A tyrosine on a loop of the target, next to a glutamate, is the landmark of this site, which runs from neighbouring loops onto helices bearing methionines, leucines and charged side chains. The target is a nicotinamidase-related amidase from Bacteroidota, possibly one domain of it, and the binder is an 80-residue minibinder. All structures and binding outcomes here are computed predictions, and none comes from an assay.

Target sequence: MSNSCIVVIDPQKDFISESGNYAGRHNGIRQMLDAKEKINGLVHSVNKNHVIIVTSDYKKDQFGTGLSICIPGTEGHETDIDVDPAYTFMTKTQHSCFSSAGFIHHLKRNDIKRLLLCGFLAEYCVMQTALDALRLGYEVVLIQDSIGTGDDVQHRKEQMLISLKEQGAAVQNSFA

Starting binder: MKVSEEELKEAKEKLKKQGFSYSSMFSAGLKTEPGKPVNVDDLTAEELYKAFKFQEEIQGPDHSPEYEELVKEFIKKYEK

Computed backbone of the complex, before any changes:
Amino acid sequence: MSNSCIVVIDPQKDFISESGNYAGRHNGIRQMLDAKEKINGLVHSVNKNHVIIVTSDYKKDQFGTGLSICIPGTEGHETDIDVDPAYTFMTKTQHSCFSSAGFIHHLKRNDIKRLLLCGFLAEYCVMQTALDALRLGYEVVLIQDSIGTGDDVQHRKEQMLISLKEQGAAVQNSFA
Amino acid sequence: MKVSEEELKEAKEKLKKQGFSYSSMFSAGLKTEPGKPVNVDDLTAEELYKAFKFQEEIQGPDHSPEYEELVKEFIKKYEK
Repeated sequence: MSNSCIVVIDPQKDFISESGNYAGRHNGIRQMLDAKEKINGLVHSVNKNHVIIVTSDYKKDQFGTGLSICIPGTEGHETDIDVDPAYTFMTKTQHSCFSSAGFIHHLKRNDIKRLLLCGFLAEYCVMQTALDALRLGYEVVLIQDSIGTGDDVQHRKEQMLISLKEQGAAVQNSFA
Repeated sequence: MKVSEEELKEAKEKLKKQGFSYSSMFSAGLKTEPGKPVNVDDLTAEELYKAFKFQEEIQGPDHSPEYEELVKEFIKKYEK
């Protein structure tokens, strides 16, 4: 097994709770709730040292006036998956996990070559992280049933997967 | 023809008014340094087109009616 990590991106209530800000702006988050359950199964099934949880610390209106999500100190910022204190926890302030110096340092220090990506949203943070990882020479695996976006925009996830596969990412399910 | 410098400046001002002065919203469509947000003022017309095209094709530029219209109008002008 190559030096691999599972990277769980933005498993936060604003994305994956019915009371979160994403559900308030979109028509349903069922696929994201299904992905959350797949993520829980995945993180329980692997060595804890191989799990990286990345959460976003965003500012009010960071992605446009009237769009506020994952603001530290709010309920929406809190994680909403099963977590273990032995996992590696990182924070980021932009879409890509590579906006986190700690994330970059962790990958280099541990000689990580392969990233298994899951989390939210498919077409934003997961997409931008995958693109950066590929450009930097990492092997990228998209765990498609553990990647989520809104029920009303599933076509964005389809296009994201097609585009990343064309650029060299592998696509698999969590338990196939 | 491509977008004039005045048209590019107008688009940038509209983006800044909506809070996109320094944003990772434009990073996915560009070959920028990994993890870094983009300063809107530094974008060429071609770079803004590429970023908007990526948003139209994959991410969905539906942040607001004003943003969506800006994206559509800019792409239309650039592809003309």

That tyrosine is Tyr124. At the start it meets the binder's Met25, on helix 2, and Gln59, on helix 3. Binder Ser24 hydrogen-bonds to target Gln94 and His95, binder Phe54 lies against target Met127 and Leu131, and binder Asp62 forms a salt bridge with target Arg156. Each design is made from, and compared with, the best so far, called the template.

Once p.Ile58Phe and p.His63Glu are made, the binder is predicted to grip the target more loosely than the template does. On helix 3, Phe58 trades isoleucine's contact with target Met160 for Met127, Gln159 and Ser163. In the following loop, His63 rests on target Leu67, whereas Glu63 only grazes that area. Backbone hydrogen bonds to target Gln128 and Tyr124 also disappear. A carboxylate may be a poor neighbour for leucine, but this pair cannot separate the two effects.

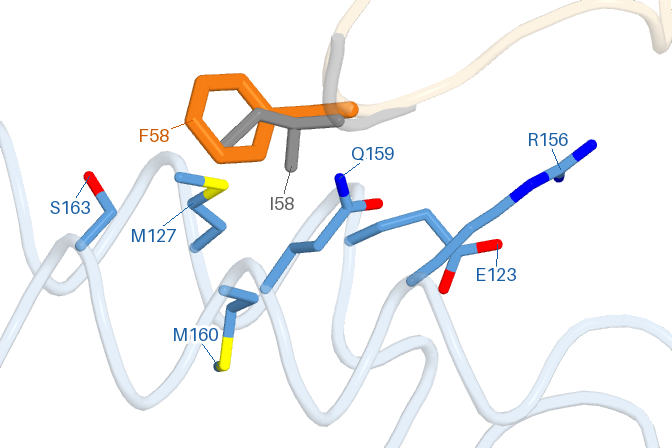
The p.Ile58Phe site with target Met127, Gln159, Met160 and Ser163, showing the old side chain in gray, the new in orange and target residues in blue. Here and below, any dashes link polar atoms that lie close in one sampled model; the text counts only contacts that most of the models share.

With p.Leu30Lys and p.Phe54Trp, the modelled binder appears to bind far less tightly, and cannot be placed reliably. In the template, Leu30 on helix 2 bonds through its backbone to target Arg135, and Phe54 covers target Met127 and Leu131. Lysine brings positive charge toward an arginine, and tryptophan may be too large for that hydrophobic patch.

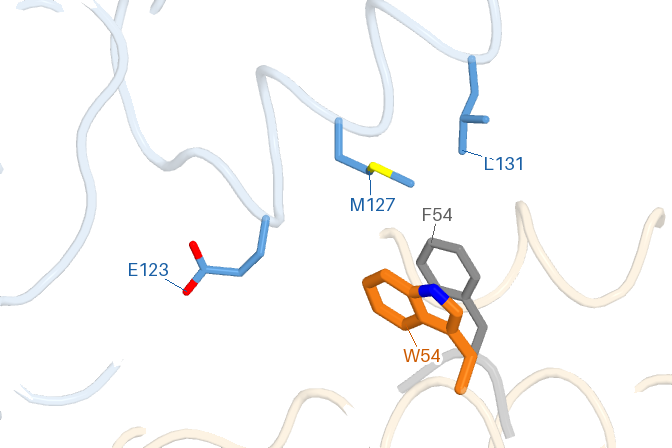
Substitution p.Phe54Trp overlaid on the template's pose, with target Met127 and Leu131.

Together, p.Gly35Arg and p.His63Met render the binder much less sticky in the prediction, leaving no dependable binding mode. Both are loop positions: Gly35 offers a backbone hydrogen bond to target Asp132, and His63 touches target Leu67. Arginine could in principle pair with the aspartate, but so close an approach may depend on glycine's size and flexibility. Methionine's share is unknown.

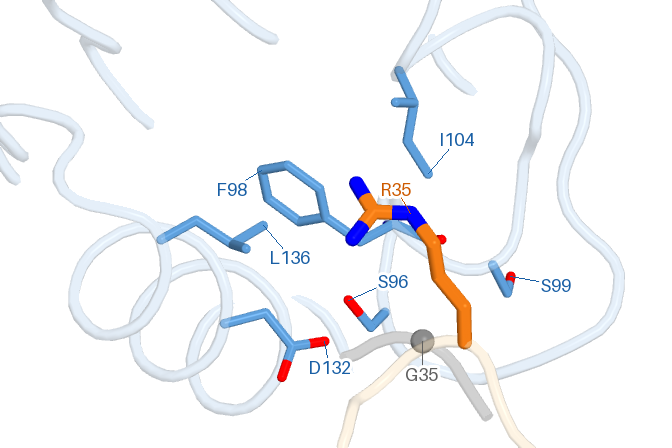
Substitution p.Gly35Arg overlaid on the template's pose, with target Phe98, Asp132 and Leu136.

The predicted effect of p.Ala28Leu and p.Pro37Met on binding is strongly negative, and the complex becomes uncertain. The template's Ala28, on helix 2, sits against target Gln128, and its loop residue Pro37 against target Gln94. Both replacements put longer hydrophobic side chains against polar ones, so crowding at either is plausible.

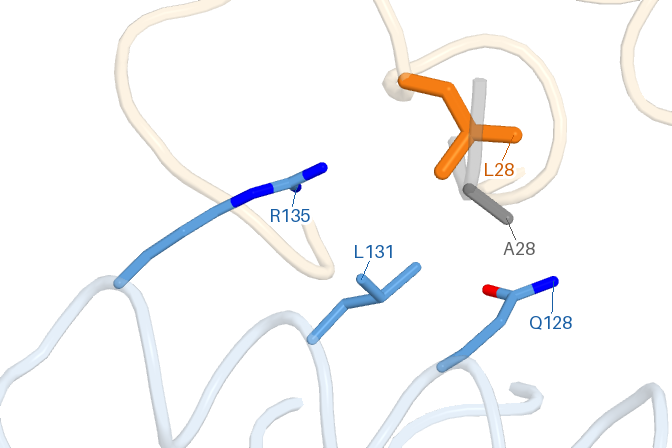
Substitution p.Ala28Leu overlaid on the template's pose, with target Gln128, Leu131 and Arg135.

Next, p.Met25Gln with p.Pro37Ala: a better binder by prediction, and the new template. Met25 lies against target Phe63, His95 and Tyr124, while Gln25 merely brushes the last two. Ala37 keeps proline's contact with target Gln94. Further away, Tyr124 exchanges hydrogen bonds from the binder's Gln59 and Gly60 backbone for one from Asp62, which also nears the like-charged target Glu123. Binder Pro61 gains a backbone bond to target Arg156, and Ile58 leaves target Met160. The benefit may come from this resettling, though neither substitution can take the credit alone.

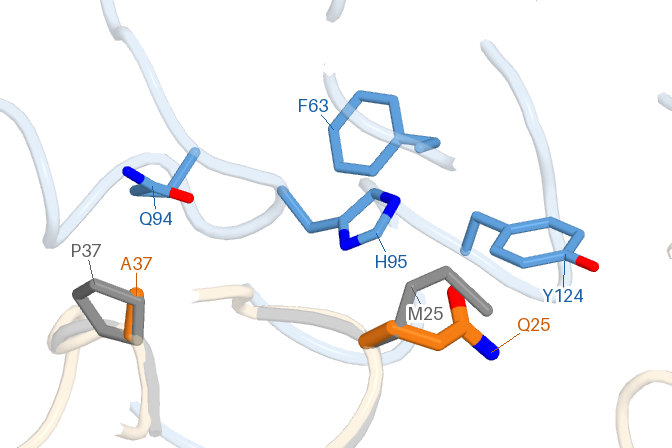
Substitutions p.Met25Gln and p.Pro37Ala with target Phe63, Gln94, His95 and Tyr124.

When p.Ser24Lys and p.Ser27His are computed against the template, the outcome is strongly negative, with no trustworthy placement. Both lie on helix 2. Ser27 only skims target Gln128, but Ser24 hydrogen-bonds to target Gln94 and His95 and, through its backbone, to Gln128. A long lysine is unlikely to reproduce the hydroxyl's short-range bonds, making it the likelier, though unproven, cause.

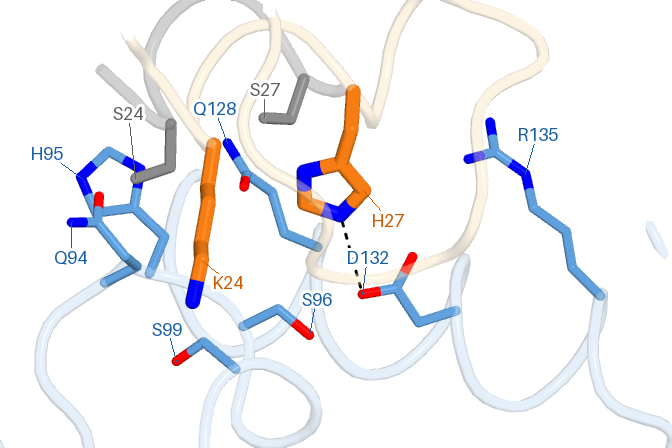
Substitutions p.Ser24Lys and p.Ser27His with target Gln94, His95, Gln128 and Asp132.

Once p.Ser21Glu and p.Gln59Leu are made, the binder is expected to hold the target far more loosely. Loop position 21 has no persistent target contact with either side chain. Leu59 still lies against target Glu123 and Tyr124, but lacks the amide with which Gln59 bonds to the Glu123 backbone. Binder Asp62 shifts from Glu123 toward target Arg156. The missing bond probably matters, although Glu21 could act indirectly.

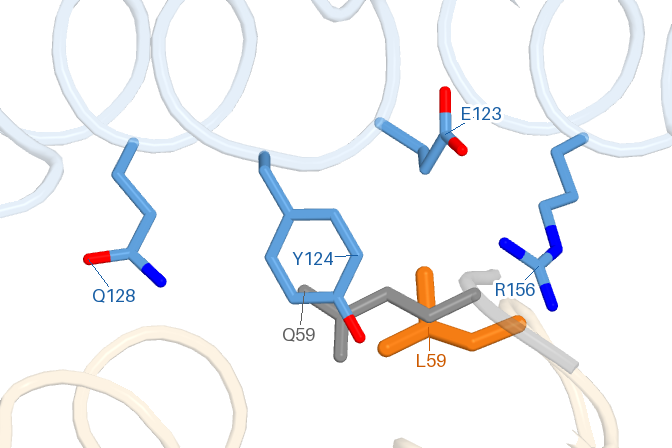
Substitution p.Gln59Leu with target Glu123, Tyr124 and Arg156.

With p.Ala37Arg, the binder appears in the model to bind much less tightly. Arginine touches target Gln94 just as alanine does, so the local contacts explain little. Elsewhere, the bonds from binder Pro61 to target Arg156 and from binder Asp62 to target Tyr124 vanish, and Tyr124 returns to its original backbone partners. A large residue here may shift how the whole binder sits.

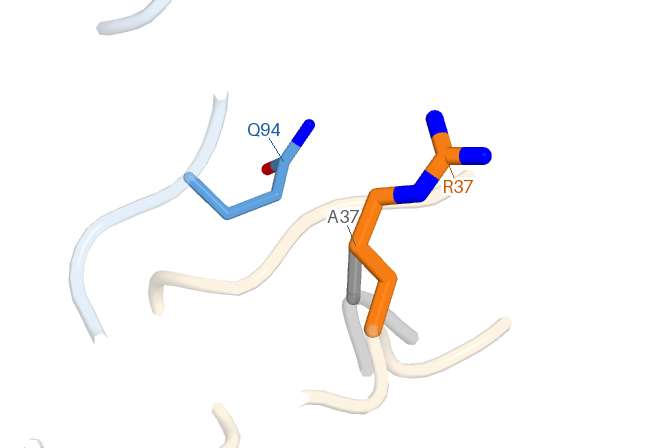
Substitution p.Ala37Arg with target Gln94.

Introducing p.Ala28Tyr makes the binder less sticky, according to the computation. Alanine's contact with target Gln128 is lost, and the tyrosine achieves only a glancing touch on target Leu131. The space beside helix 2 seems to fit a methyl group better than a ring, consistent with the earlier design containing Leu28.

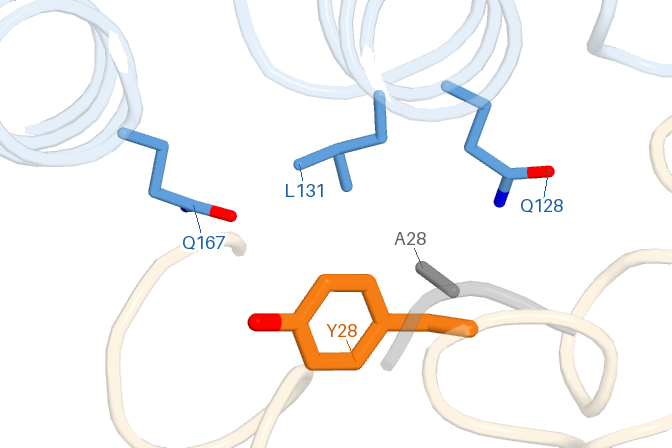
Substitution p.Ala28Tyr with target Gln128 and Leu131.

The computed effect of p.Leu30Lys and p.Pro61Ala is negative. Leu30's backbone bond to target Arg135 goes, as does the one from loop residue Pro61 to target Arg156. Binder Ala28 also leaves target Gln128, while Ser24 gains a backbone bond to target Gln94. Since the new residues retain the backbone groups, the losses suggest that the original side chains help position the main chain.

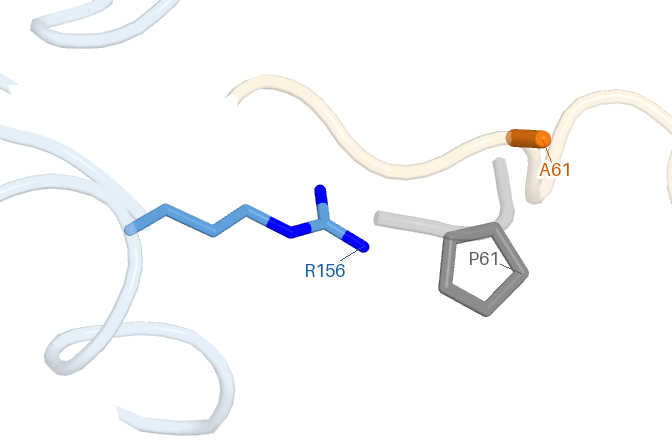
Substitution p.Pro61Ala with target Arg156.

Then p.Ser27Arg: a worse binder in the prediction. Where serine hardly reaches target Gln128, arginine extends from helix 2 to form a salt bridge with target Asp132. It also arrives beside target Arg135. Repulsion there, plus the cost of immobilising a long side chain, may outweigh the new bridge.

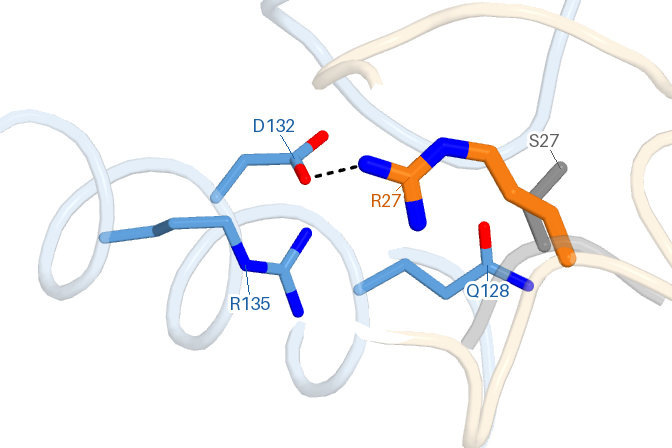
Substitution p.Ser27Arg with target Gln128, Asp132 and Arg135.

Computed on its own against the template, p.Ile58Phe comes out positive for binding and is carried forward. Ile58 here contacts only target Gln159, while the ring also reaches Met127 and Ser163. That broader coverage plausibly outweighs the loss of a backbone bond from binder Thr32 to target Arg135. The first design's setback with this same substitution may therefore reflect Glu63, or the different residues then at binder positions 25 and 37.

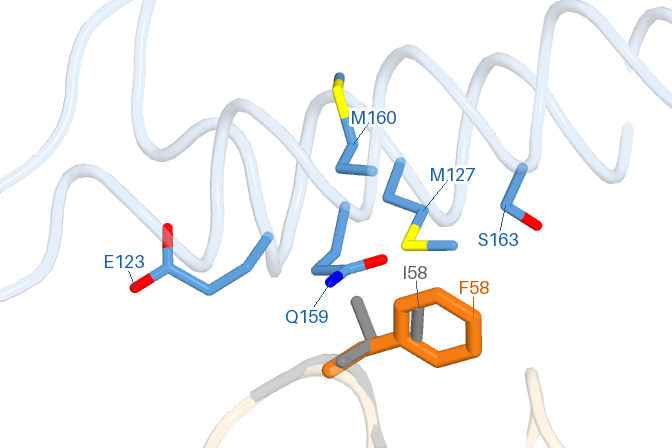
Substitution p.Ile58Phe with target Met127, Gln159 and Ser163.

Once p.Ala28Gly and p.His63Phe are made, the predicted grip is far looser than the template's. Glycine lacks the methyl that meets target Gln128 and may destabilise helix 2. His63 by now only skims target Phe63, Leu67 and Tyr124, and its replacement settles against target Thr65. Binder Gln18 loses its backbone pairing with that threonine, Phe54 leaves target Leu131, and Phe58 moves from target Gln159 toward Glu123 and Arg156. Either substitution could drive this displacement.

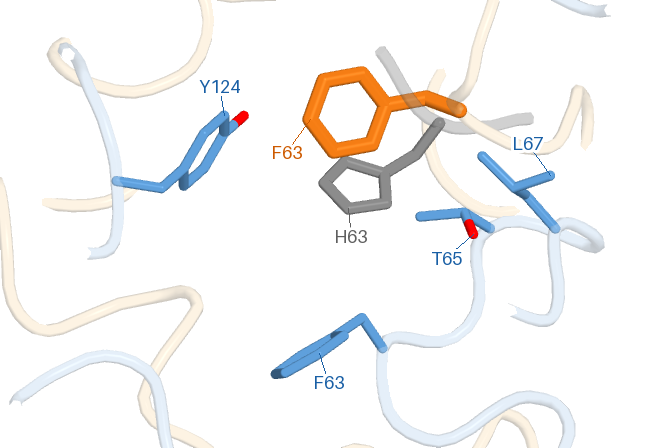
Substitution p.His63Phe with target Phe63, Thr65, Leu67 and Tyr124.

With p.Lys31Glu, modelled binding appears much weaker, and no convincing complex emerges. Lys31, in the loop after helix 2, has only a marginal contact with target Arg135. Charge alone would favor glutamate there, so the contacts do not account for this result.

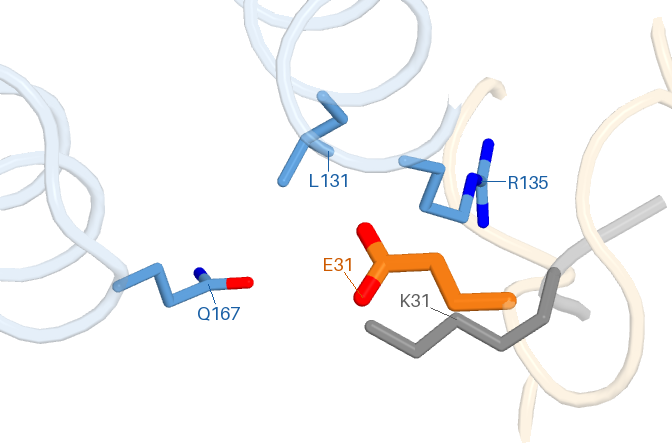
Substitution p.Lys31Glu overlaid on the template's pose, with target Leu131 and Arg135.

Combining p.Phe58Tyr and p.Gln59Leu leaves the binder far less sticky in the model. Tyr58 keeps target Gln159 but loses Met127 and Ser163, perhaps because its hydroxyl prevents the ring from seating. Leu59 again forfeits the bond to the target's Glu123 backbone. Binder Gln18 and Phe54 also lose their holds on target Thr65 and Leu131, respectively.

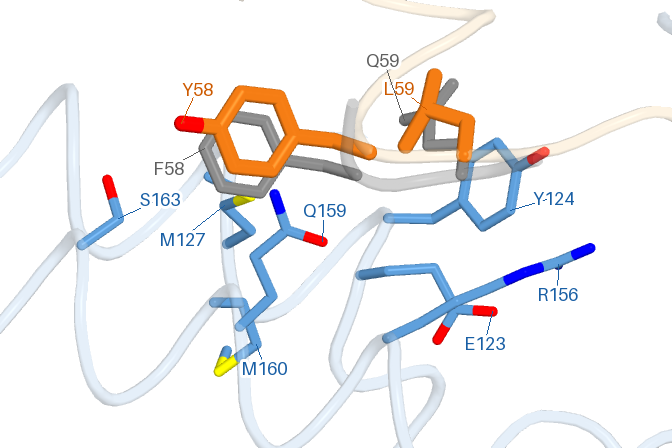
Substitutions p.Phe58Tyr and p.Gln59Leu with target Glu123, Tyr124, Met127 and Gln159.

The predicted effect of p.Gln59Leu alone is negative. Leucine preserves the packing against target Glu123 and Tyr124 and the backbone bond to target Arg156. Only the side-chain hydrogen bond to the Glu123 backbone is lost, which is good evidence that this position needs glutamine's polar tip as well as its bulk.

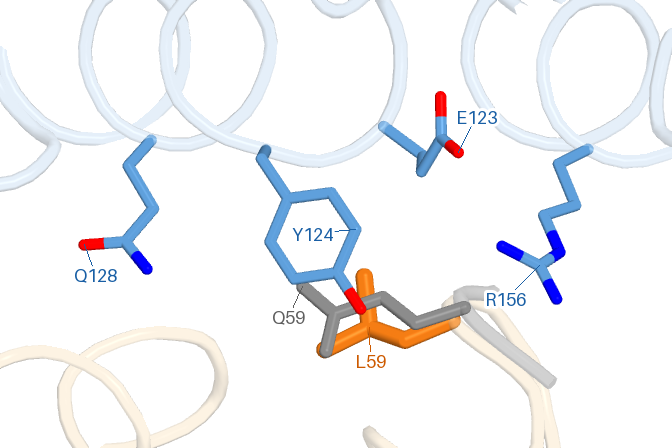
Substitution p.Gln59Leu with target Glu123, Tyr124, Gln128 and Arg156.

Now p.Pro34Asn: a far worse binder by computation, without a well-defined position on the target. Pro34 lies against target Asp132 and Leu136, next to the backbone bond made by binder Gly35. Asparagine is more polar and more flexible, so it probably sacrifices both the nonpolar contact and the loop's shape.

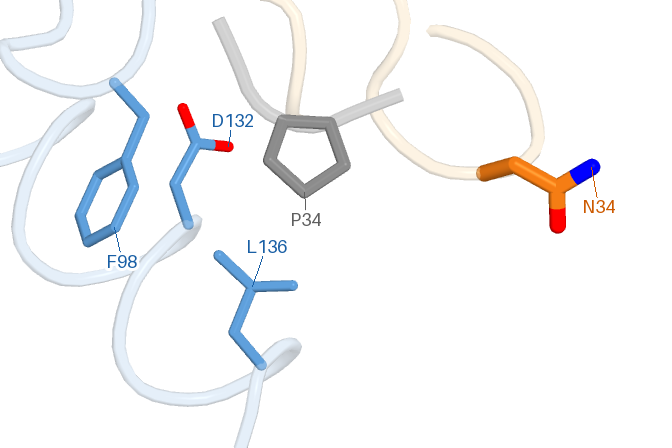
Substitution p.Pro34Asn overlaid on the template's pose, with target Phe98, Asp132 and Leu136.

For p.Gln59Leu with p.His63Lys, the computed outcome against the template is strongly negative. Leu59 lacks the bond to the target's Glu123 backbone, while Lys63 makes firmer contact with target Leu67 than histidine does. Binder Thr32 regains its bond to target Arg135 and Asp62 leans against target Arg156, but Phe54 loses target Leu131. The drop exceeds that for Leu59 alone, suggesting that lysine adds a cost.

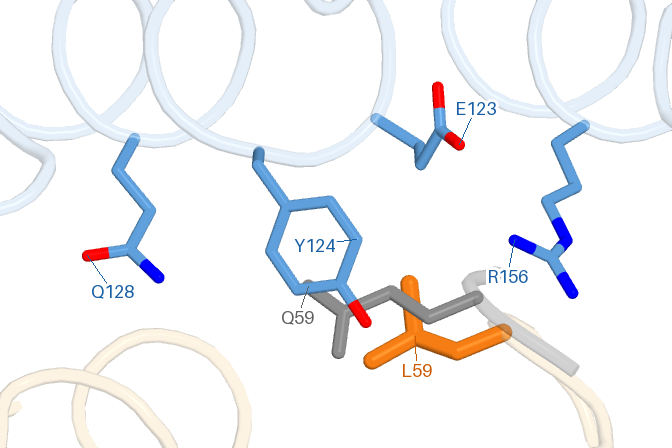
Substitution p.Gln59Leu with target Glu123, Tyr124 and Arg156.

The best design overall carries p.Met25Gln, p.Pro37Ala and p.Ile58Phe. It is predicted to bind far better than the starting binder, with a confidently modelled interface.

Final binder: MKVSEEELKEAKEKLKKQGFSYSSQFSAGLKTEPGKAVNVDDLTAEELYKAFKFQEEFQGPDHSPEYEELVKEFIKKYEK

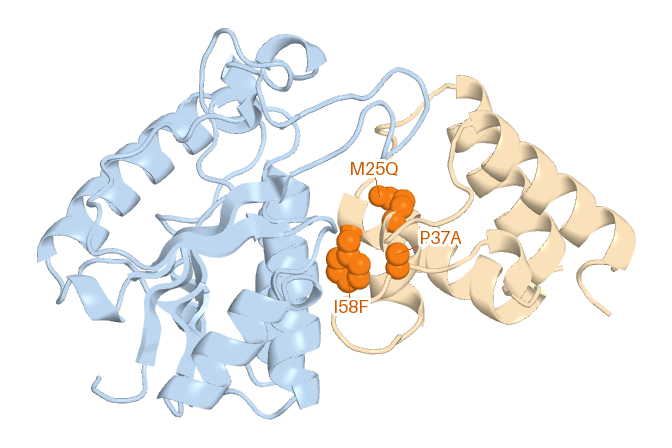
The final complex, with the target in pale blue, the binder in pale orange and the side chains at positions 25, 37 and 58 as orange spheres.

The predictions favor hydrophobic rings over the target's helices: phenylalanine at binder position 54 for Met127 and Leu131, and at 58 for Met127, Gln159 and Ser163. They favor precise polar partners for the target's loops: Gln59 for the Glu123 backbone, Ser24 for Gln94 and His95, and Asp62 for Tyr124 and nearby Arg156. Binder Gln18 and Phe20 hold the target's loop from Phe63 to Thr65, although they, like Asp62, are never varied.

Where the binder comes closest, compact residues are preferred: Ala28 against target Gln128, Ala37 against target Gln94 (supported together with Gln25), and Pro34 and Gly35 beside target Asp132. The predictions argue against large side chains at binder positions 28 and 37, leucine at 59, asparagine at 34, glutamate at 31, and an arginine at 27 that reaches target Asp132 only by approaching Arg135. Every replacement of binder His63 also accompanies weaker predicted binding, but always alongside another substitution, so its role remains open.